# Tuning a helical minibinder against a bacterial transcriptional repressor

The target is a bacterial transcriptional repressor, or possibly one domain of it.

Target sequence: MQPNQIDMHDTADERLRRDGQRYTANRRALVDAMASADRPVTVIELIDVATGMPQSSAYRNLSVLEDAGVVRRLVTADDTARFELAEDLTGHHHHHLICEACGTVADIDVPTDLEDGVAAFAASIAKSHGFRIEHHRLDLIGVCPACSTAAR

The starting binder is a 68-residue miniprotein that faces it with two helices.

Starting sequence: SLRRWLLKRRLRQLKAVYAVTKEDYDYTKREVEEYGGTESDKKDYKVLPLILADIEREIAEAEEALAA

Here is the predicted structure of the unmutated complex.
């Protein structure tokens, strides 16, 4: 058990309590599975890896975690929902490279100077529109090599 | 056999998931029935029995398969 995983679970617990929910062993198991993944994962992948819970249980628990801001849901062109831990829970920015043909998703790094520019722009928009901006998302959407070369 | 071992592990997992879900439901039921409950409690009061029924069905299927 690593110290930053303990902090992550404490934060998840606090967020769920704020929503009137409990951080049950089932919800902790899902968070652990997503923390171990190197990409956004589907419900089927989470069930196979984590707990073997029935699909209805997994979807309900993910919904509760999403509502509390512990996880984030991505829906891609294949209409398959994928899930990942919120970036302010893990301390990692999540930027994605998404194939619009098959729905595959990869994590990508954004250069520091571009991140700084986006942050400065977001601060300007927050001021002009009266928003408190908590997050930004920068995803690239295109066609992966396999789909580009497919003769179908 | 490997099949029986996997079924027993599956059954143990389902029962663990059931126990946690049942505690959540018992708490939610008390909150709604005795104190009115939050909107979250009222939603779970409707949903958790359905989830418990799904888990019960899978437990019964695993038990039947183990008995065969």
């Amino acid at each position: 058990m690593q110290p930053n995983q303990i902090d992550m679970h404490d934060t998840a617990d606090e967020r769920l309590r704020r929503d009137g929910q409990r951080y049950t062993a089932n919800r902790r198991a899902l968070v652990d599975a997503m923390a171990s993944a190197d990409r956004p994962v589907t419900v089927i992948e989470l069930i196979d890896v984590a707990t073997g819970m029935p699909q209805s249980s997994a979807y309900r628990n993910l919904s509760v975690l999403e509502d509390a801001g512990v996880v984030r849901r991505l829906v891609t062109a294949d209409d398959t929902a994928r899930f990942e831990l919120a970036e302010d829970l893990t301390g990692h920015h999540h930027h994605h490279l998404i194939c619009e043909a098959c729905g595959t998703v990869a994590d990508i790094d954004v250069p520091t100077d571009l991140e700084d520019g986006v942050a400065a722009f977001a601060a300007s928009i927050a001021k002009s529109h009266g928003f408190r901006i908590e997050h930004h998302r920068l995803d690239l959407i295109g066609v992966c090599p396999a789909c580009s070369t497919a003769a179908r | 056999s490997l099949r029986r071992w996997l079924l027993k592990r599956r059954l143990r997992q389902l029962k663990a998931v059931y126990a946690v879900t049942k505690e959540d439901y018992d708490y939610t039921k008390r909150e709604v029935e005795e104190y009115g409950g939050t909107e979250s409690d009222k939603k779970d009061y409707k949903v958790l029995p359905l989830i418990l029924a799904d888990i019960e069905r899978e437990i019964a299927e695993a038990e039947e398969a183990l008995a065969a």

The site lies mainly on two stretches of the target, D19 to R27 and T51 to D67, each part helix and part loop. It includes positive side chains (R22, R27, R60), neutral polar ones (Q21, N26, S56, S57, N61) and the nonpolar M53 and P54.

All structures and changes in binding described here are predictions, not measurements. Each mutant makes one substitution in the running best, initially the starting binder, and is compared with it.

## 1. I51->V

What happens when I51->V shortens a side chain on the binder's second helix?

It is predicted to weaken binding. I51 rests against target S57 and R60, and valine offers one carbon less to cover them. The mutant cannot be placed reliably on the target, so lost packing is only a possible cause. The starting binder remains the running best.

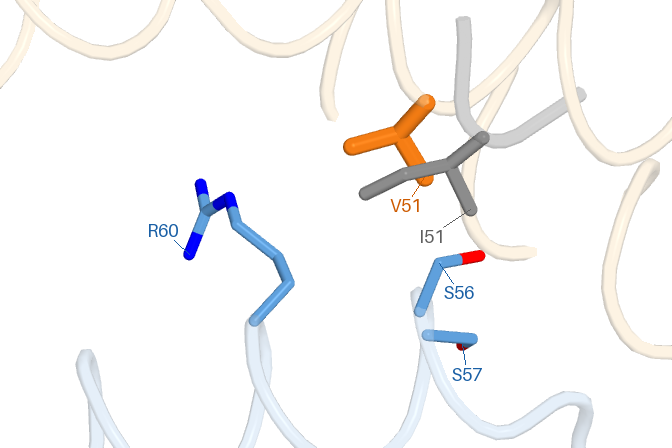
I51->V beside target S56, S57 and R60, with the old side chain gray, the new one orange and target residues blue. The close-ups each come from a single predicted structure, whose polar contacts are dashed; the text follows the consensus of the predictions, so the two can differ.

## 2. T21->D

How does T21->D, an added acid on the first helix, fare?

The mutant is expected to be a far stronger binder and becomes the running best. Threonine only grazes target N26, whereas aspartate hydrogen-bonds to N26 and S57, linking both stretches of the site. Binder V17 also gains a backbone hydrogen bond to target N26 and contact with P54, while binder D24 gains a salt bridge to target R60. The carboxylate, a good hydrogen-bond acceptor, seems to help seat the whole helix.

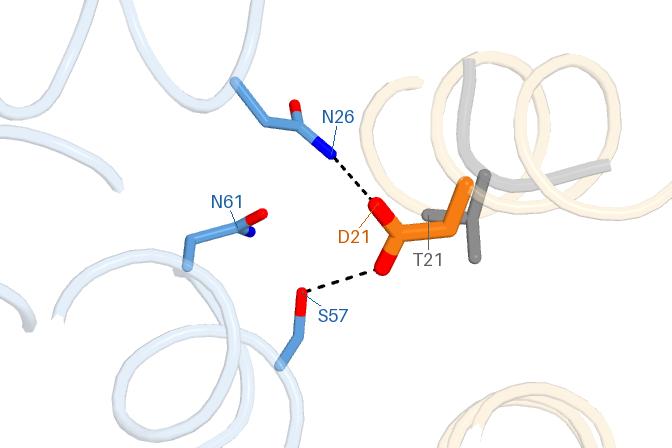
T21->D with target N26, S57 and N61.

## 3. D44->N

What follows when D44->N turns an acid on the second helix into an amide?

This is expected to reduce affinity sharply, so D44 stays. Aspartate hydrogen-bonds to target Q21 and forms a salt bridge with R60. Asparagine hydrogen-bonds to both but is uncharged, and new contacts from binder S40 and V47 to target D19 and R60, respectively, do not compensate. Since the side chains are nearly the same shape, the charge is probably what matters.

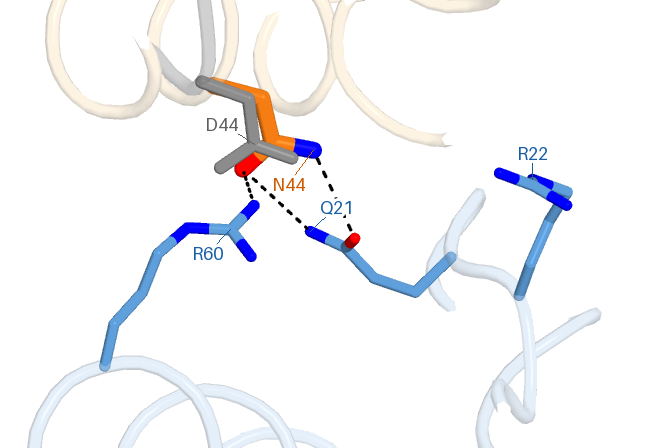
D44->N with target Q21, R22 and R60.

## 4. I55->R

How does the second helix respond to I55->R?

The mutant comes out far behind in the prediction and is dropped. I55 makes a nonpolar contact with the ring of target P54. No dependable bound arrangement emerges with arginine, so its contacts are unknown, but a long, charged side chain plausibly suits this nonpolar spot poorly.

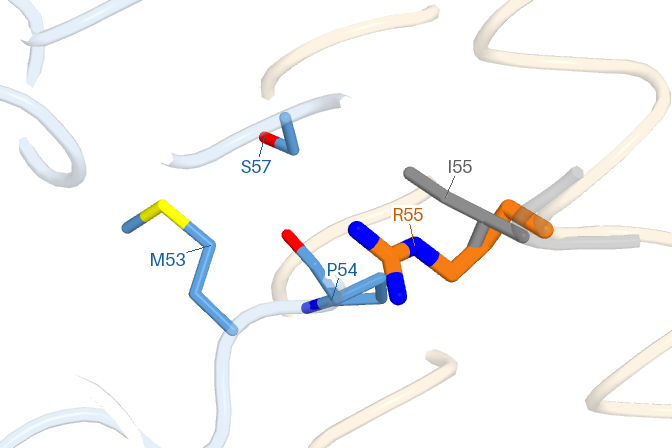
I55->R laid onto the earlier design's pose, with target M53, P54 and S57.

## 5. D24->W

What does D24->W, an aromatic ring on the first helix, do?

It is computed to be highly unfavorable, and D24 is retained. The aspartate forms salt bridges with target R22, R27 and R60, which tryptophan cannot do. The mutant's placement is too uncertain to show whether lost charge, added bulk or both are responsible.

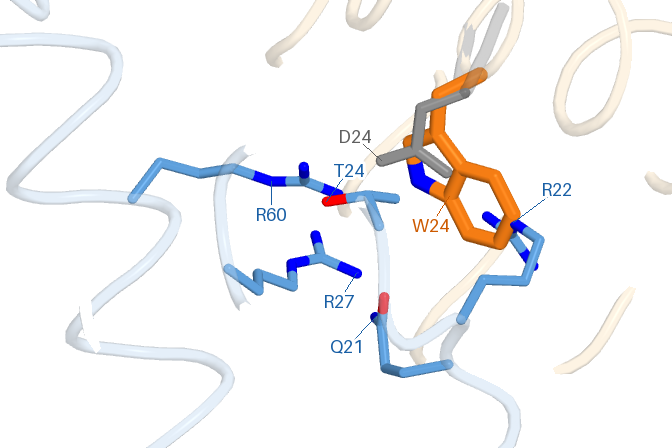
D24->W laid onto the earlier design's pose, with target Q21, R22, T24, R27 and R60.

## 6. I51->V

How does I51->V fare in a binder that carries D21?

Here it is predicted to strengthen binding, and it is carried forward. Isoleucine lies against target S56, S57 and R60, while valine keeps to the serines, a change that does not itself explain the gain. Only T21->D separates this mutant from the first, so D21 may seat the binder in a way that favors the smaller residue. A substitution's effect can reverse with its background.

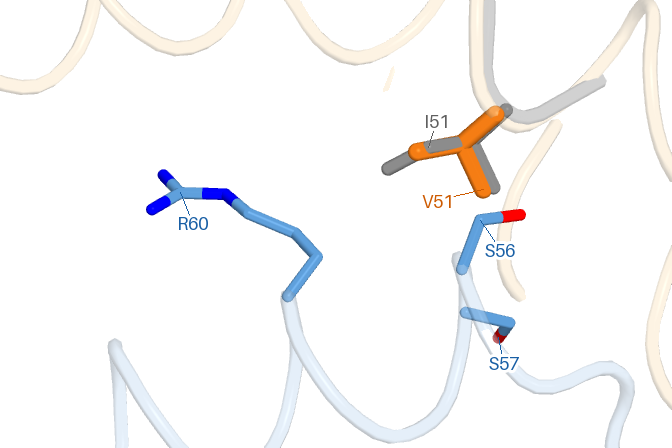
I51->V with target S56, S57 and R60.

## 7. L48->A

What comes of trimming a side chain on the second helix with L48->A?

The substitution is expected to enhance affinity and joins D21 and V51 in the running best. Leucine hardly meets target R60, yet the smaller alanine sits against it. Binder D21 gains a salt bridge and a backbone hydrogen bond with R60, plus a hydrogen bond to target N61. Removing bulk may let R60 settle closer, outweighing the lost contacts of binder D44 with target Q21 and binder I55 with target P54.

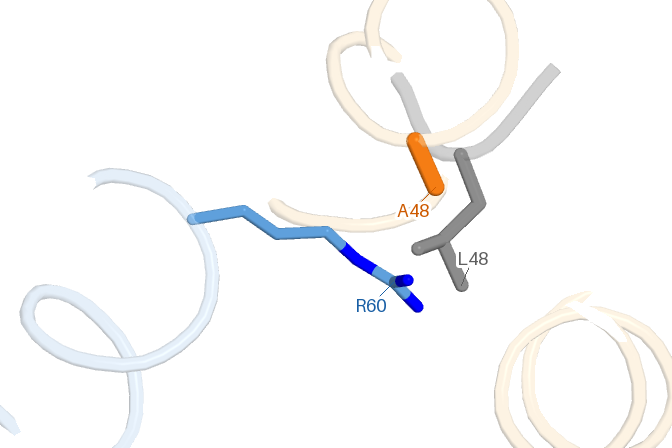
L48->A with target R60.

## 8. D41->Q

Does D41->Q, early in the second helix, shift the prediction?

Predicted binding is about the same, and D41 stays. A hydrogen bond to target Q21 gives way to contact with G20 and a hydrogen bond to its backbone. Among other shifts, target R22 gains a salt bridge with binder E23 but loses a backbone hydrogen bond from binder D24. The exchanges appear to cancel.

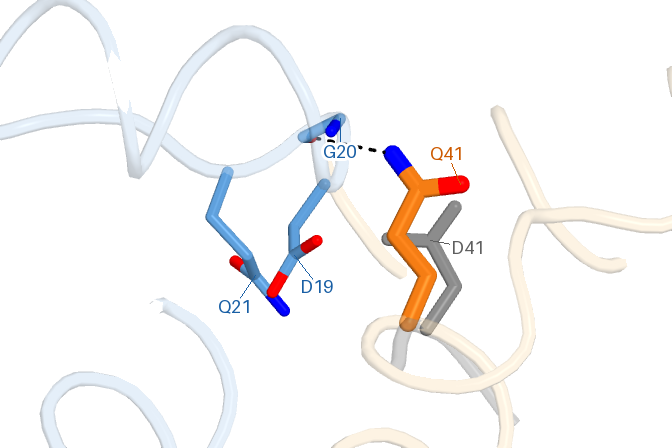
D41->Q with target D19, G20 and Q21.

## 9. V20->K

What is the effect of V20->K on the first helix?

The mutant is expected to be a much weaker binder and is set aside. Valine fits against target T24 and N26, whereas lysine touches A25 instead. The likely costs are the loss of a compact fit and a positive charge brought toward an arginine-rich surface.

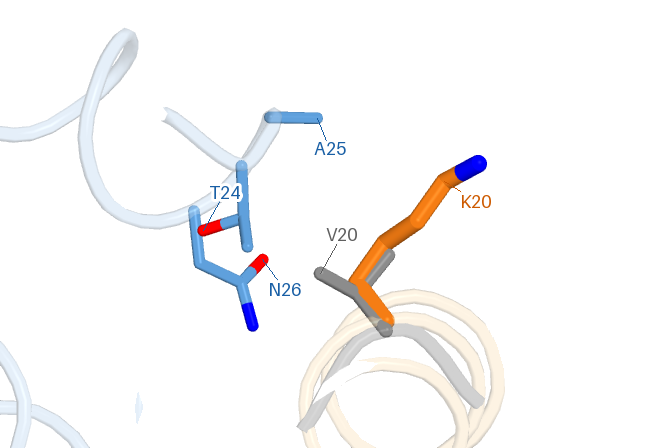
V20->K with target T24, A25 and N26.

## 10. E23->D

Where does E23->D, a shorter acid on the first helix, leave the design?

It comes out level in the prediction, so E23 remains. Glutamate only brushes target R22, while aspartate makes a salt bridge and a backbone hydrogen bond with it. Binder D24 loses its own backbone bond to R22, however, which suggests that the arginine's interactions are mostly redistributed between neighbors.

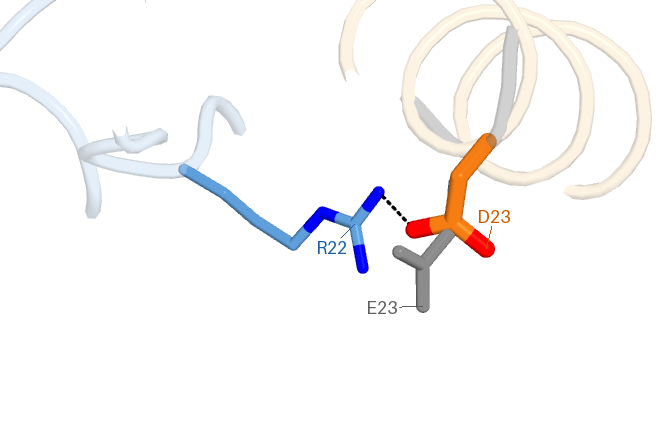
E23->D with target R22.

## 11. V17->T

What happens when V17->T puts a hydroxyl on the first helix?

The substitution is computed to be roughly neutral and is not kept. Threonine has nearly valine's shape and preserves both the backbone hydrogen bond to target N26 and the contact with P54. That likeness probably explains the result.

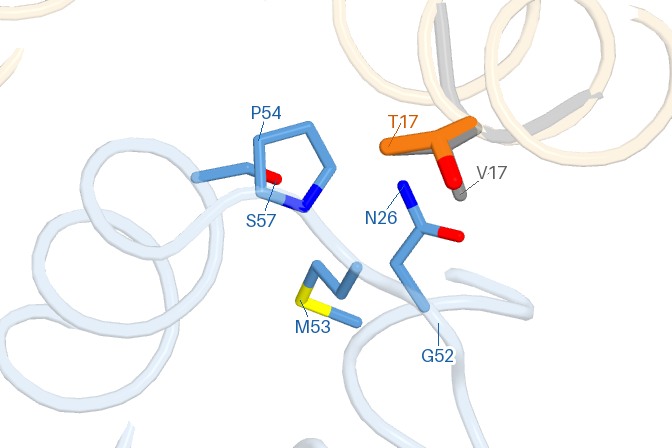
V17->T with target N26, G52, M53, P54 and S57.

## 12. V17->H

And how does V17->H, a larger residue in the same place, compare?

Expected affinity hardly moves, and V17 stays. Histidine keeps valine's contacts, hydrogen-bonds to target N26 and the backbone of T51, and reaches M53. Elsewhere, target P54 loses binder L14 and regains binder I55. The richer set of contacts brings no predicted advantage, perhaps because polar groups must shed water to form them.

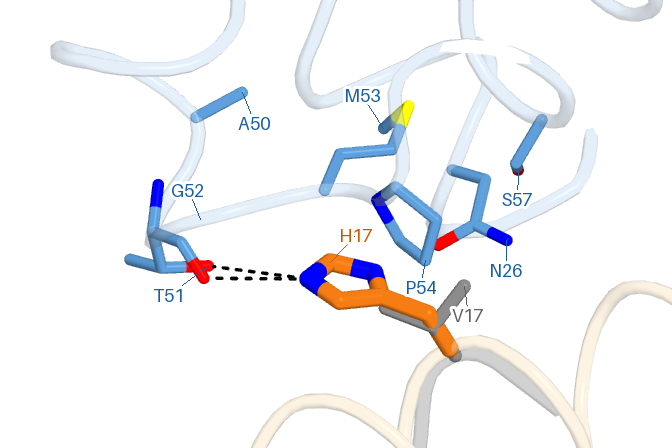
V17->H with target residues including N26, T51, M53 and P54.

## 13. V51->D

What does V51->D, an added acid on the second helix, bring?

It is predicted to weaken binding greatly, so V51 is retained. In the running best, valine lies against target S56, S57 and R60. Aspartate forms a salt bridge with R60 but loses S57, and hydrogen bonds from the binder's D21 backbone to R60 and from binder D41 to target Q21 disappear. A charge in this snug position may be costly to bury and may compete with D21 for the arginine.

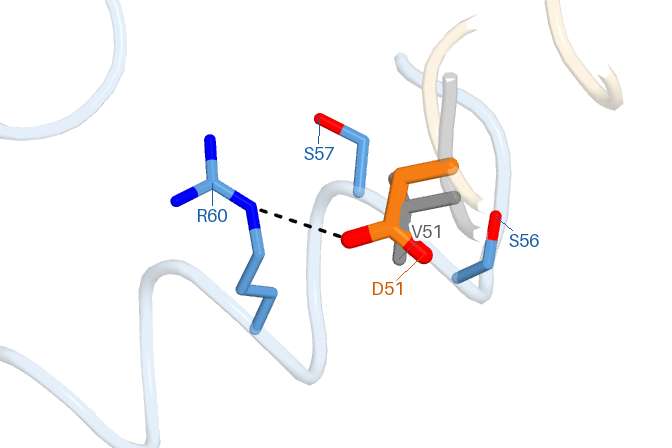
V51->D with target S56, S57 and R60.

## 14. D54->A

How does removing an acid from the second helix with D54->A play out?

Predicted binding is essentially unchanged, and the running best keeps D54. Both residues make only glancing contact with target S56, so the position seems to contribute little. Binder I55 regains contact with target P54, without evident benefit.

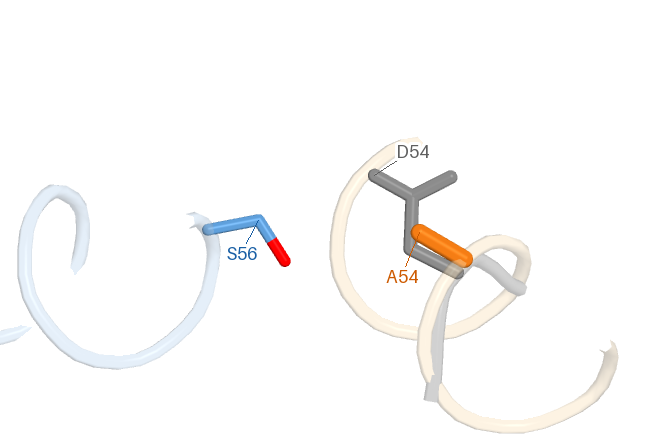
D54->A with target S56.

## 15. D24->T

What results from D24->T, a small neutral residue on the first helix?

It is expected to reduce affinity and is not adopted. Aspartate forms salt bridges with target R22, R27 and R60, makes a backbone hydrogen bond to R22 and rests on target T24. Threonine merely skims this cluster. Since a small replacement falls behind as well as tryptophan, the negative charge itself appears important.

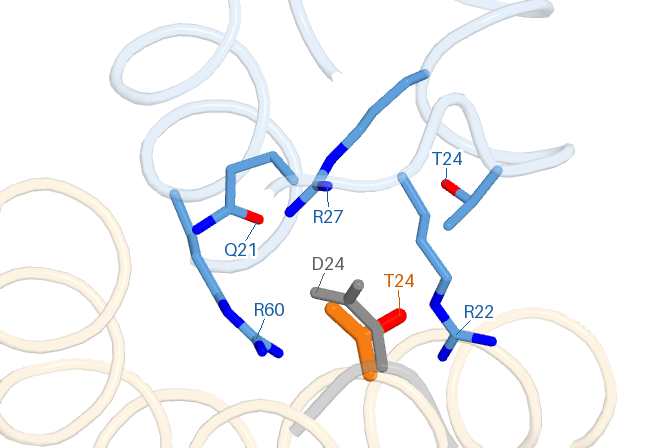
Binder D24->T with target Q21, R22, T24, R27 and R60.

## 16. T38->K

What does T38->K do in the loop between the binder's helices?

The mutant comes out about even in the prediction, and T38 stays. Threonine hydrogen-bonds to the backbone of target D19, while lysine scarcely reaches D19 and G20. Hydrogen bonds from the binder's D21 backbone to target R60 and from binder D41 to target Q21 also go. These bonds may be marginal, and a loop lysine can probably stay in water.

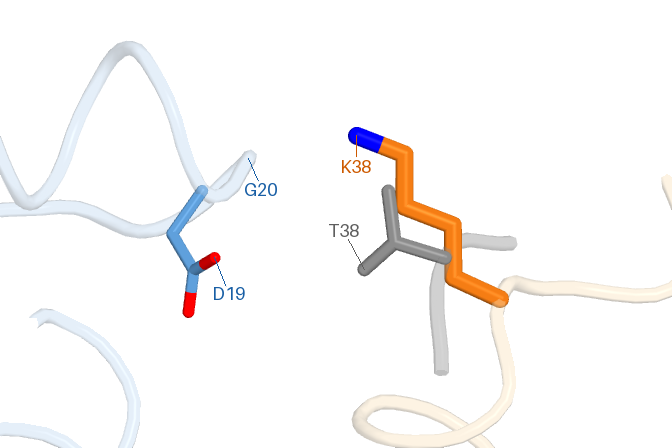
T38->K with target D19 and G20.

## 17. S40->I

How does S40->I, a nonpolar residue early in the second helix, fare?

Computed binding stays much the same, so S40 remains. Serine's hydrogen bond to target Q21 is replaced by packing against D19, Q21, V64 and D67, while binder V17 loses touch with target P54. The broader contact seems only to repay those losses.

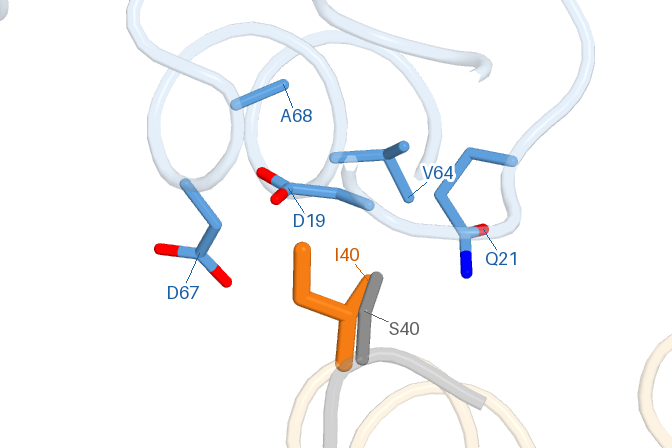
S40->I with target D19, Q21, V64, D67 and A68.

## The overall best and what the target wants

The best design carries T21->D + L48->A + I51->V. It is expected to be a far stronger binder than the start, and its interface is modelled with confidence.

Final sequence: SLRRWLLKRRLRQLKAVYAVDKEDYDYTKREVEEYGGTESDKKDYKVAPLVLADIEREIAEAEEALAA

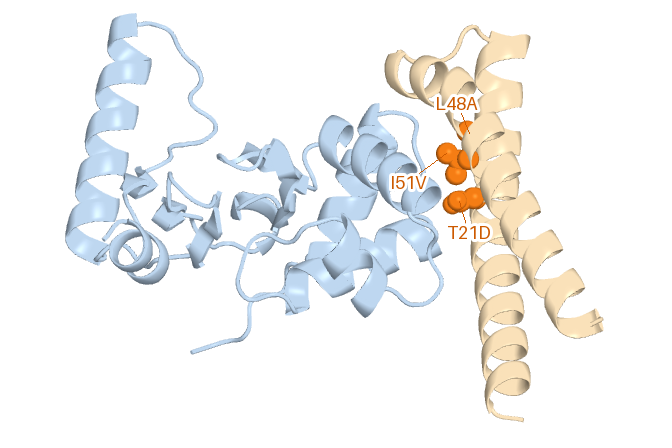
The final complex, with the target pale blue, the binder pale orange and side chains that differ from the start as orange spheres.

The predictions favor aspartates at binder positions 21, 24 and 44, all converging on target R60. D21 also hydrogen-bonds to target N26, S57 and N61, while D24 pairs with target R22 and R27.

Around these acids they favor compact nonpolar binder residues: alanine at 48 against target R60, valine at 20 against target T24 and N26, and, once D21 is present, valine at 51 against target S56, S57 and R60. Isoleucine is preferred to arginine at binder position 55, near target P54. Binder positions 17, 23, 38, 40, 41 and 54 tolerate the substitutions tried, without predicted gain.

The predictions argue against removing the charge at binder position 24 or 44, placing a long positive side chain at 20 or 55, and putting an acid at 51. Even on this arginine-rich site, a new salt bridge is computed to help only where the position suits it.